# Substitutions in a minibinder against a HicB-like antitoxin

The target is a bacterial protein containing a HicB-like antitoxin domain of a toxin-antitoxin system.

Target sequence: MRDYSYTVIFEPLEEGGYQVIVPAIPEIITYGRTLGEAKEMATDAIKCHLEGLVKDGESIPKDITAEPVTEKLQVSLEKV

Starting minibinder sequence: NDEEREREIERKLEEAKEILKKLLEELVNDEKIDEKAKRMFRRVYNVSERFISKLKSVKDKYILAVLAIKLLIKLAASQ

The two are predicted to dock like this:
């Protein structure tokens, strides 16, 4: 049994819930209504995808080496 | 009324699933697309269909079906 680790991004959707994004595996798409459900769906979707790659004789992708950074920037509009 | 809303969402879900299926068929039958890309499209479709069925609400199934369509289009455009 091998353990694999992947960076996962949970994007909240306007209609509610979270879209799951796995940067190292752009083919994965899943969703959960709560963050907890989205985490479970992500774990299962990654496992399902990797099993498919192994069955097809394809290599297992490595995770990304640099993580995206998010920041809030304050921008002021001055005089007209 | 809840019954009409439920029927509308169910209709939208079935439409989205049909679009997803037809999109896959077009991609896997396109002679310009190589076999590795076709395997990728099939995996996206199969995984999406599995996880659509795992979701409990029709609304959530529909959300995922639409996301899967968008992803398949994006991946196809990068070929």

All the complexes described here are computer models, and the binding outcomes drawn from them are predictions rather than measurements.

## The binder's second and third helices and adjoining loops

Round 1. Would R39K with L64S in the binder be considered an affinity-maturing change?

Result: No, it sharply erodes predicted affinity. In the starting design, R39 on helix 2 forms a salt bridge with target E58, while L64 on helix 3 rests against target I29, T30 and Y31. Lysine keeps the charge, but serine gives up most of a hydrophobic side chain. That makes L64S the likelier culprit, although the substitutions are not separated and the variant cannot be placed reliably on the target. The starting design remains the incumbent, the best design so far.

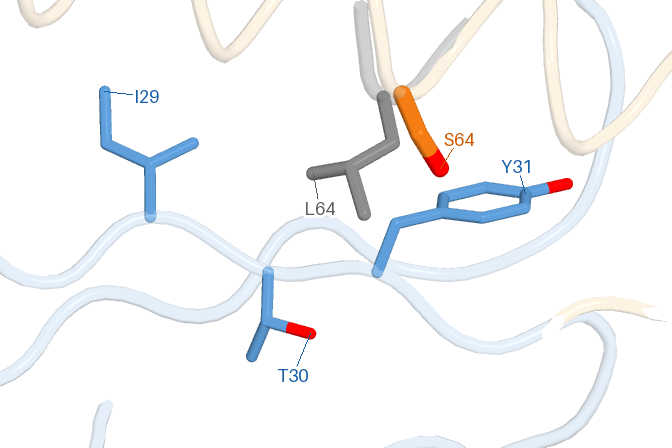
L64S is shown beside target I29, T30 and Y31, with the old side chain gray, the new one orange and the target's residues blue. Here and below, any dashes link polar atoms that lie close in one sampled model; only those that persist from model to model count as bonds in the text.

Round 2. Is the D34S variant a stronger binder?

Result: Yes, it is predicted to be stronger. Binder position 34 lies in a loop, where neither aspartate nor serine keeps a steady hold on the target, so contacts do not explain the gain. Removing a negative charge may help against an acidic target surface, or serine may suit the loop better. D34S is carried forward into the new incumbent.

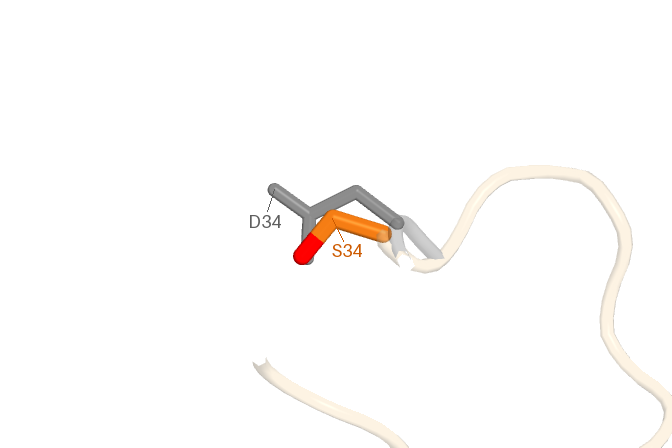
D34S is shown with no target residue close enough to draw.

Round 3. Is binding to the target lower or higher after K74R in the binder?

Result: Neither; computed binding is essentially the same. This helix 3 position has no consistent target partner as either lysine or arginine. The positive charge is also preserved, so the target probably sees little difference. The incumbent keeps K74.

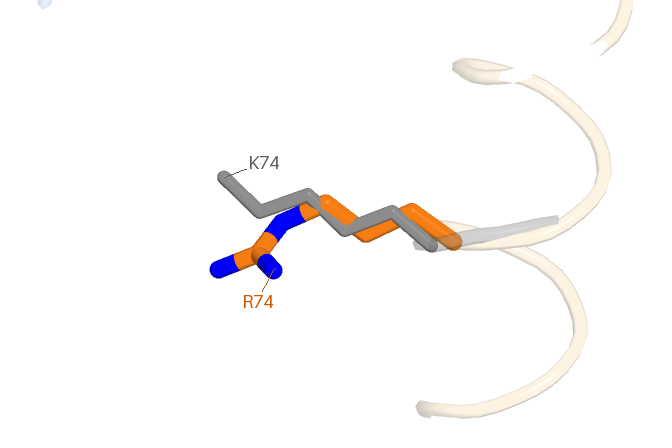
K74R appears without any target residue in drawing range.

Round 4. Would the binder substitution L55N count as affinity maturation?

Result: No, modelled affinity falls steeply. L55 sits in the loop between helices 2 and 3 and nestles against target Y31 and M41. Asparagine is similar in size but polar, and its amide is probably a poor partner for an aromatic ring and a methionine. The variant yields no convincing complex, and L55 stays.

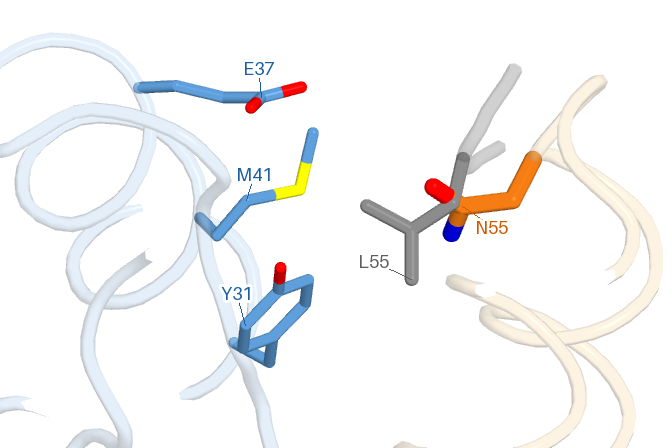
L55N is shown with target Y31, E37 and M41.

Round 5. Does the variant carrying R50H and K54H bind more strongly?

Result: No, it is predicted to be a much weaker binder. On the incumbent's helix 2, R50 lies against target C48, while K54 touches target M41 and pairs with the charge of target D44. Histidine is shorter than either residue and mostly neutral, so both reach and attraction may be lost. The variant's placement is uncertain, neither substitution can be blamed alone, and both are dropped.

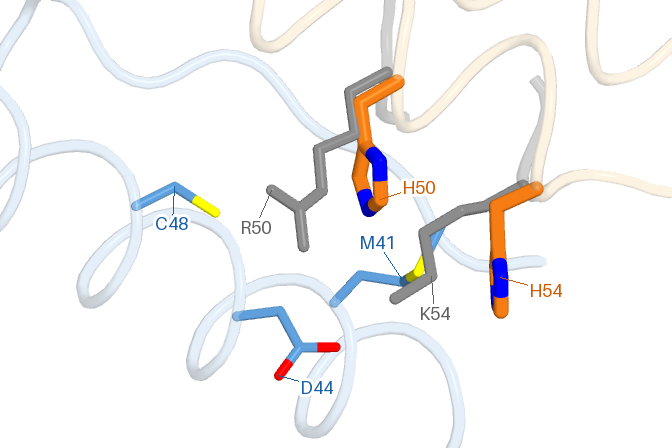
R50H and K54H are shown with target M41, D44 and C48.

## The target's acidic residues and its I29 to Y31 stretch

Round 6. Does R43Y leave the binder with lower or higher affinity?

Result: Far lower, according to the prediction. In the incumbent, R43 extends from helix 2 to form salt bridges with target D56 and E58. Arginine's broad, positively charged tip is well suited to neighbouring carboxylates, whereas tyrosine offers a rigid, neutral ring. The missing charge may be why no clear binding arrangement emerges. R43 is retained.

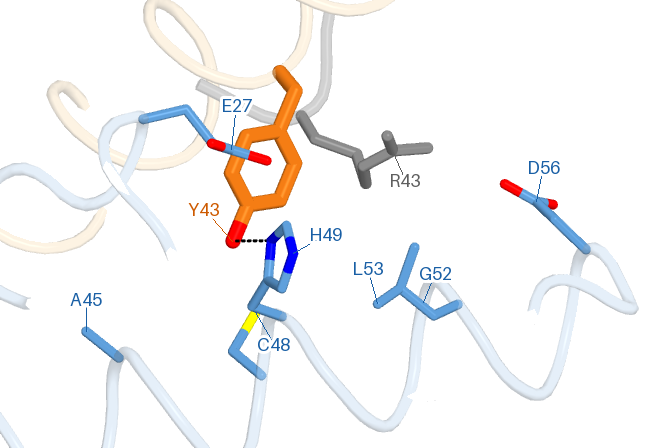
R43Y is shown among target residues including H49, G52, L53 and D56.

Round 7. Would combining V44E and L64Q in the binder mature its affinity?

Result: No, it severely erodes computed affinity. The incumbent's V44, on helix 2, touches target E27, so a glutamate here could set two negative charges side by side. Glutamine at binder position 64 brings a polar amide to where leucine covers target I29, T30 and Y31. Either could account for the lack of a dependable complex, and neither is kept.

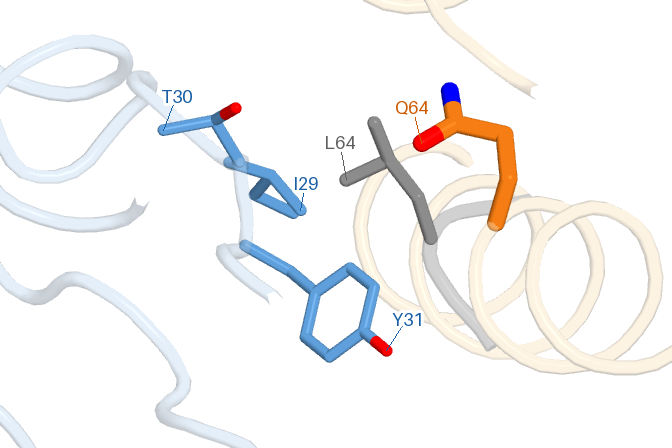
L64Q is shown against target I29, T30 and Y31.

Round 8. Is the R43L variant a stronger binder?

Result: No, it is expected to be far weaker. Leucine is comfortable in a helix, but it cannot replace the salt bridges from binder R43 to target D56 and E58, and the variant's position on the target is unresolved. An aromatic and an aliphatic replacement now fare alike, which points to lost charge more than to excess bulk. The incumbent stands.

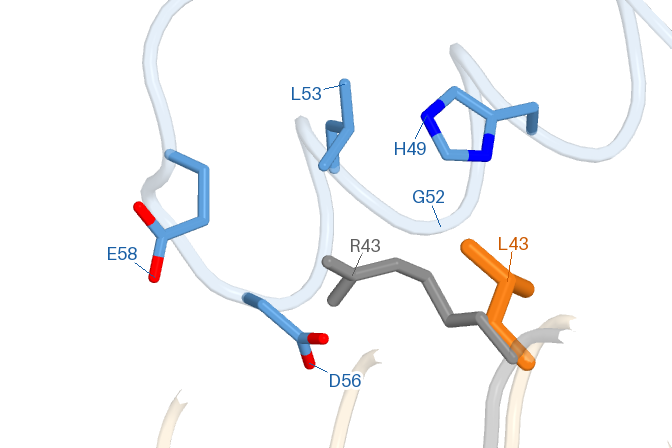
L43 replaces R43 in this view of R43L with target H49, G52, L53, D56 and E58.

Round 9. Is binding lower or higher once the binder carries V44K and L64M?

Result: Predicted binding is much lower. Lysine at binder position 44 might in principle pair with target E27, and methionine keeps position 64 hydrophobic for target I29, T30 and Y31. Yet no trustworthy complex forms in the model. One or both sites may depend on the shape of a compact, branched side chain, though this round cannot say which. V44 and L64 remain.

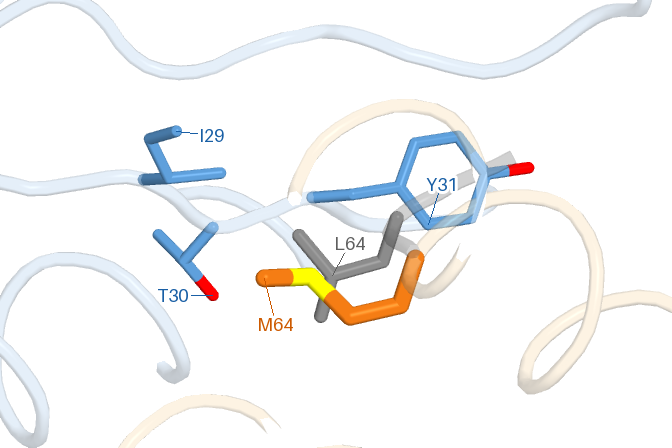
L64M is shown next to target I29, T30 and Y31.

Round 10. Would V44H together with D60L be an affinity-maturing change to the binder?

Result: No, it greatly reduces expected affinity. The incumbent's D60, early in helix 3, hydrogen-bonds to target Y31 and forms a salt bridge with target R33, though it also lies near the like charge of target E37. Leucine would relieve that repulsion at the cost of the polar bonds, while histidine at binder position 44 may crowd target E27. Without a reliable structure these remain inferences, and the pair is discarded.

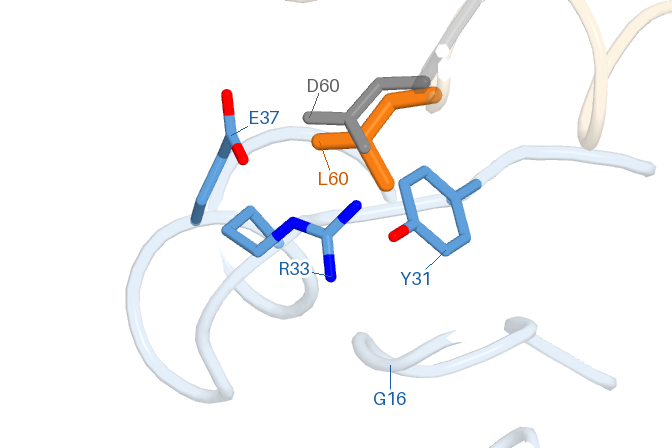
D60L is overlaid on the earlier design's pose, with target G16, Y31, R33 and E37.

Round 11. Do D60H and L67E make a stronger binder?

Result: No, a far weaker one in the prediction. Histidine at binder position 60 lacks the negative charge that pairs with target R33. Further along helix 3, L67 leans on target Q19 and I29, where a glutamate would probably pay a price for shedding water. The variant finds no well-defined fit, the two effects cannot be separated, and the incumbent is unchanged.

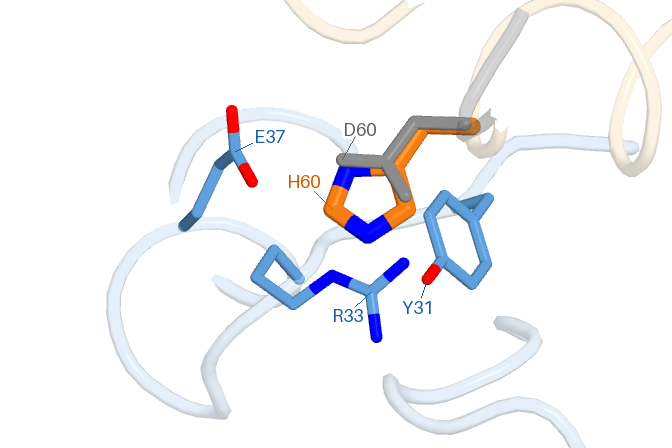
D60H is superimposed on the earlier design's pose, beside target Y31, R33 and E37.

Round 12. Is the binder's affinity lower or higher after R43H and L67H?

Result: Modelled affinity is lower by a wide margin. A mostly neutral histidine is unlikely to sustain binder R43's salt bridges to target D56 and E58, in line with the tyrosine and leucine results. At binder position 67, a polar ring replaces the leucine beside target Q19 and I29. The complex is too uncertain to interpret, and losing R43 could suffice, so little is learned about L67. Neither substitution goes forward.

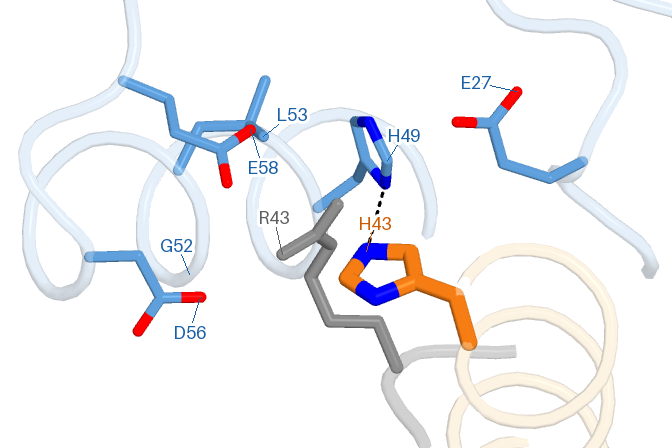
R43H is shown with target residues including E27, H49, D56 and E58.

## Around target E27 and the helix bearing target D44

Round 13. Would M40R in the binder be considered affinity-maturing?

Result: No, it erodes predicted affinity. M40 on helix 2 lies against target E27. Arginine preserves that contact and adds a salt bridge to the same residue, but elsewhere binder R50 loses touch with target C48. Accommodating the longer side chain may shift the helix, and a new charge pair need not repay such a disturbance. The incumbent keeps M40.

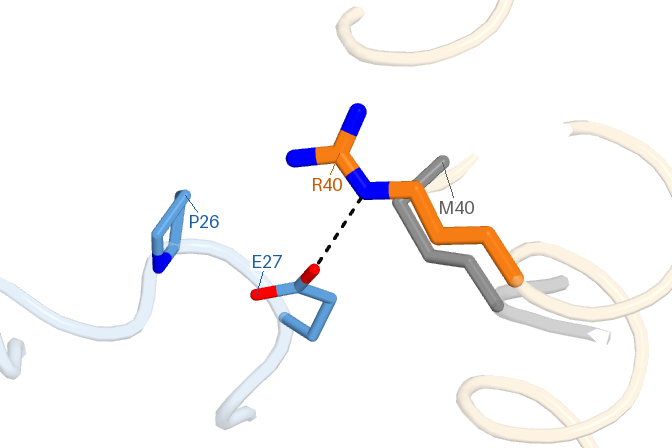
M40R is shown with target P26 and E27.

Round 14. Is the variant with K36N and R50Y a stronger binder?

Result: No, its computed binding is much weaker. Both positions are on binder helix 2, where K36 only grazes target E58 and R50 rests on target C48. Each substitution removes a positive charge facing an acidic target, and tyrosine also puts a stiff ring in place of a flexible chain. No credible bound structure is available to show which matters more, and both are set aside.

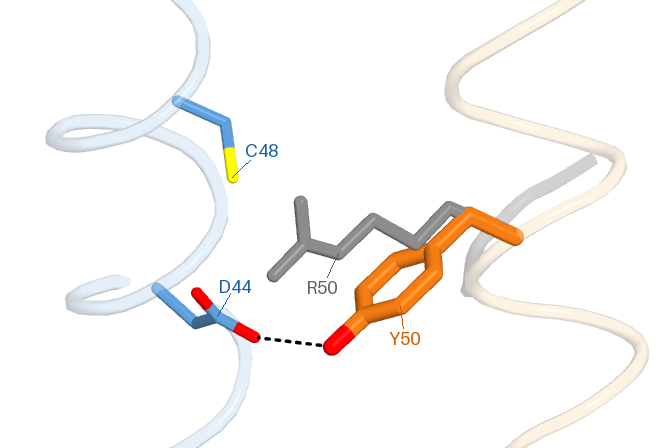
R50Y is shown with target D44 and C48.

Round 15. Is binding lower or higher after the binder substitution M40Y?

Result: Much lower, as modelled. Methionine can bend to fit against target E27, whereas tyrosine's broad ring has less freedom, and the variant settles into no reliable arrangement. Since arginine also loses ground here, the site may have limited tolerance for larger, more polar side chains. M40 stays.

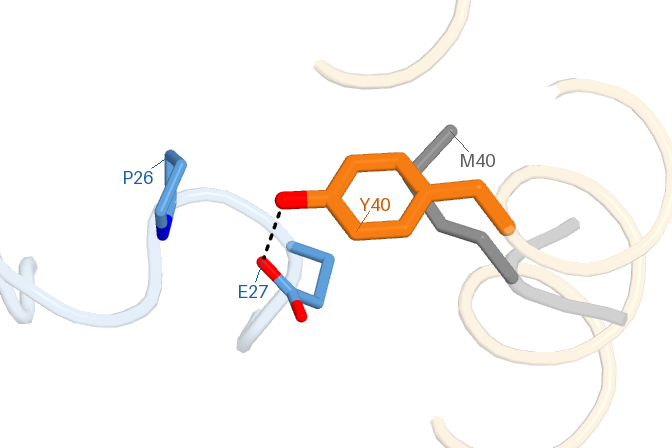
M40Y is shown beside target P26 and E27.

Round 16. Would L71F mature the binder's affinity?

Result: No, predicted affinity drops heavily. L71 on helix 3 contacts target E27 and I29. Phenylalanine keeps those partners and also reaches target P26, but binder L67 parts from target I29 and binder L75 from target E27. The larger ring seems to prop the helix away from the surface, costing the neighbours one turn to either side. L71 is retained.

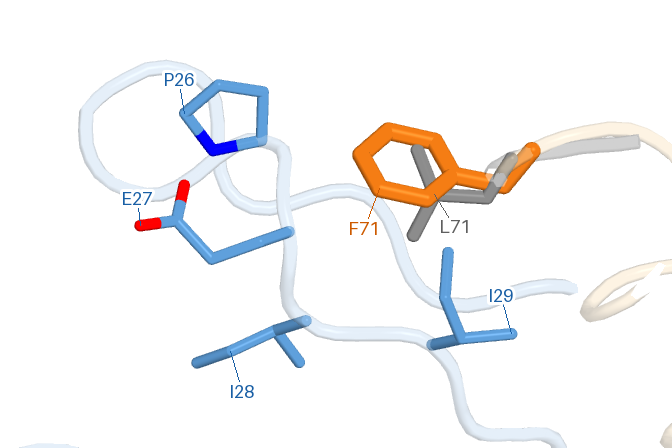
L71F is shown with target P26, E27, I28 and I29.

Round 17. Is the variant combining E14K and F51H a stronger binder?

Result: Yes, it is predicted to be far stronger. F51 on binder helix 2 sits against target M41, D44 and A45. Histidine keeps those contacts, adds one with target T30, and hydrogen-bonds to both T30 and D44, satisfying polar groups that a phenyl ring cannot. Binder R50 gains a salt bridge to target D44, binder K36 settles against target E58 and binder V47 meets target A45, while binder L64 loses target I29.

Position 14, on binder helix 1, has no steady target contact before or after, though reversing its charge could improve long-range attraction. The contacts suggest a role for F51H, but the gain belongs to the pair, and both are carried forward.

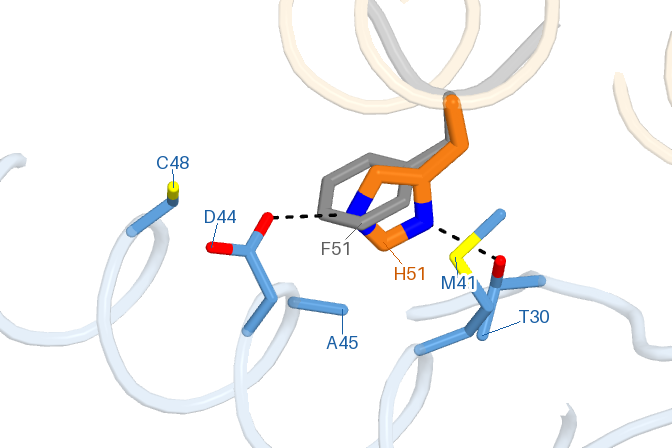
F51H is shown with target T30, M41, D44, A45 and C48.

## The interface as a whole

The best design overall carries E14K, D34S and F51H. It is predicted to bind far better than the starting design, and its interface is modelled with confidence.

Final minibinder sequence: NDEEREREIERKLKEAKEILKKLLEELVNDEKISEKAKRMFRRVYNVSERHISKLKSVKDKYILAVLAIKLLIKLAASQ

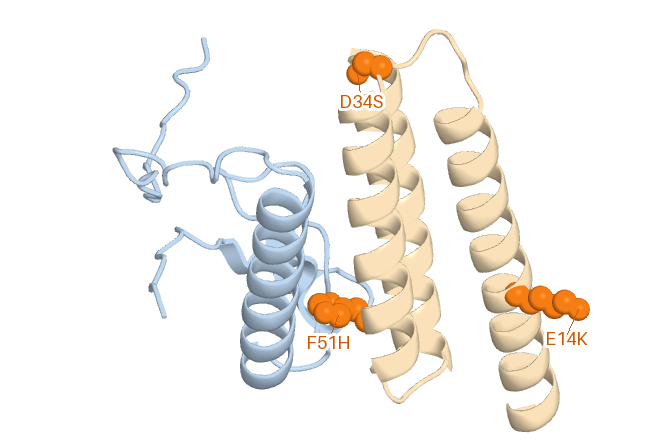
The final complex is shown with the target pale blue, the binder pale orange and the side chains changed by E14K, D34S and F51H as orange spheres.

What does this target want from a binder? Along helix 2, the predictions favor long, positive side chains: R39 and R43 toward target D56 and E58, and R50 and K54 toward target D44. The evidence is clearest for R43, the only one of these changed alone. At binder position 51 they favor a ring that can also hydrogen-bond to target T30 and D44, with the caveat that histidine is tested only alongside E14K. Both improving rounds remove an acidic binder residue outside the interface, which hints that a less negative binder suits this target.

The predictions also favor keeping binder L55, L64, L67 and L71 as a hydrophobic surface over target I29 to Y31 and M41, with binder M40 and V44 beside target E27 and binder D60 paired with target Y31 and R33. Single substitutions support M40, L55 and L71, while the case for the others rests on paired changes.

The models argue against putting polar residues in place of those leucines, stripping positive charge from helix 2, or adding bulk at binder positions 40 and 71, where even a new contact can come at the expense of others along the helix.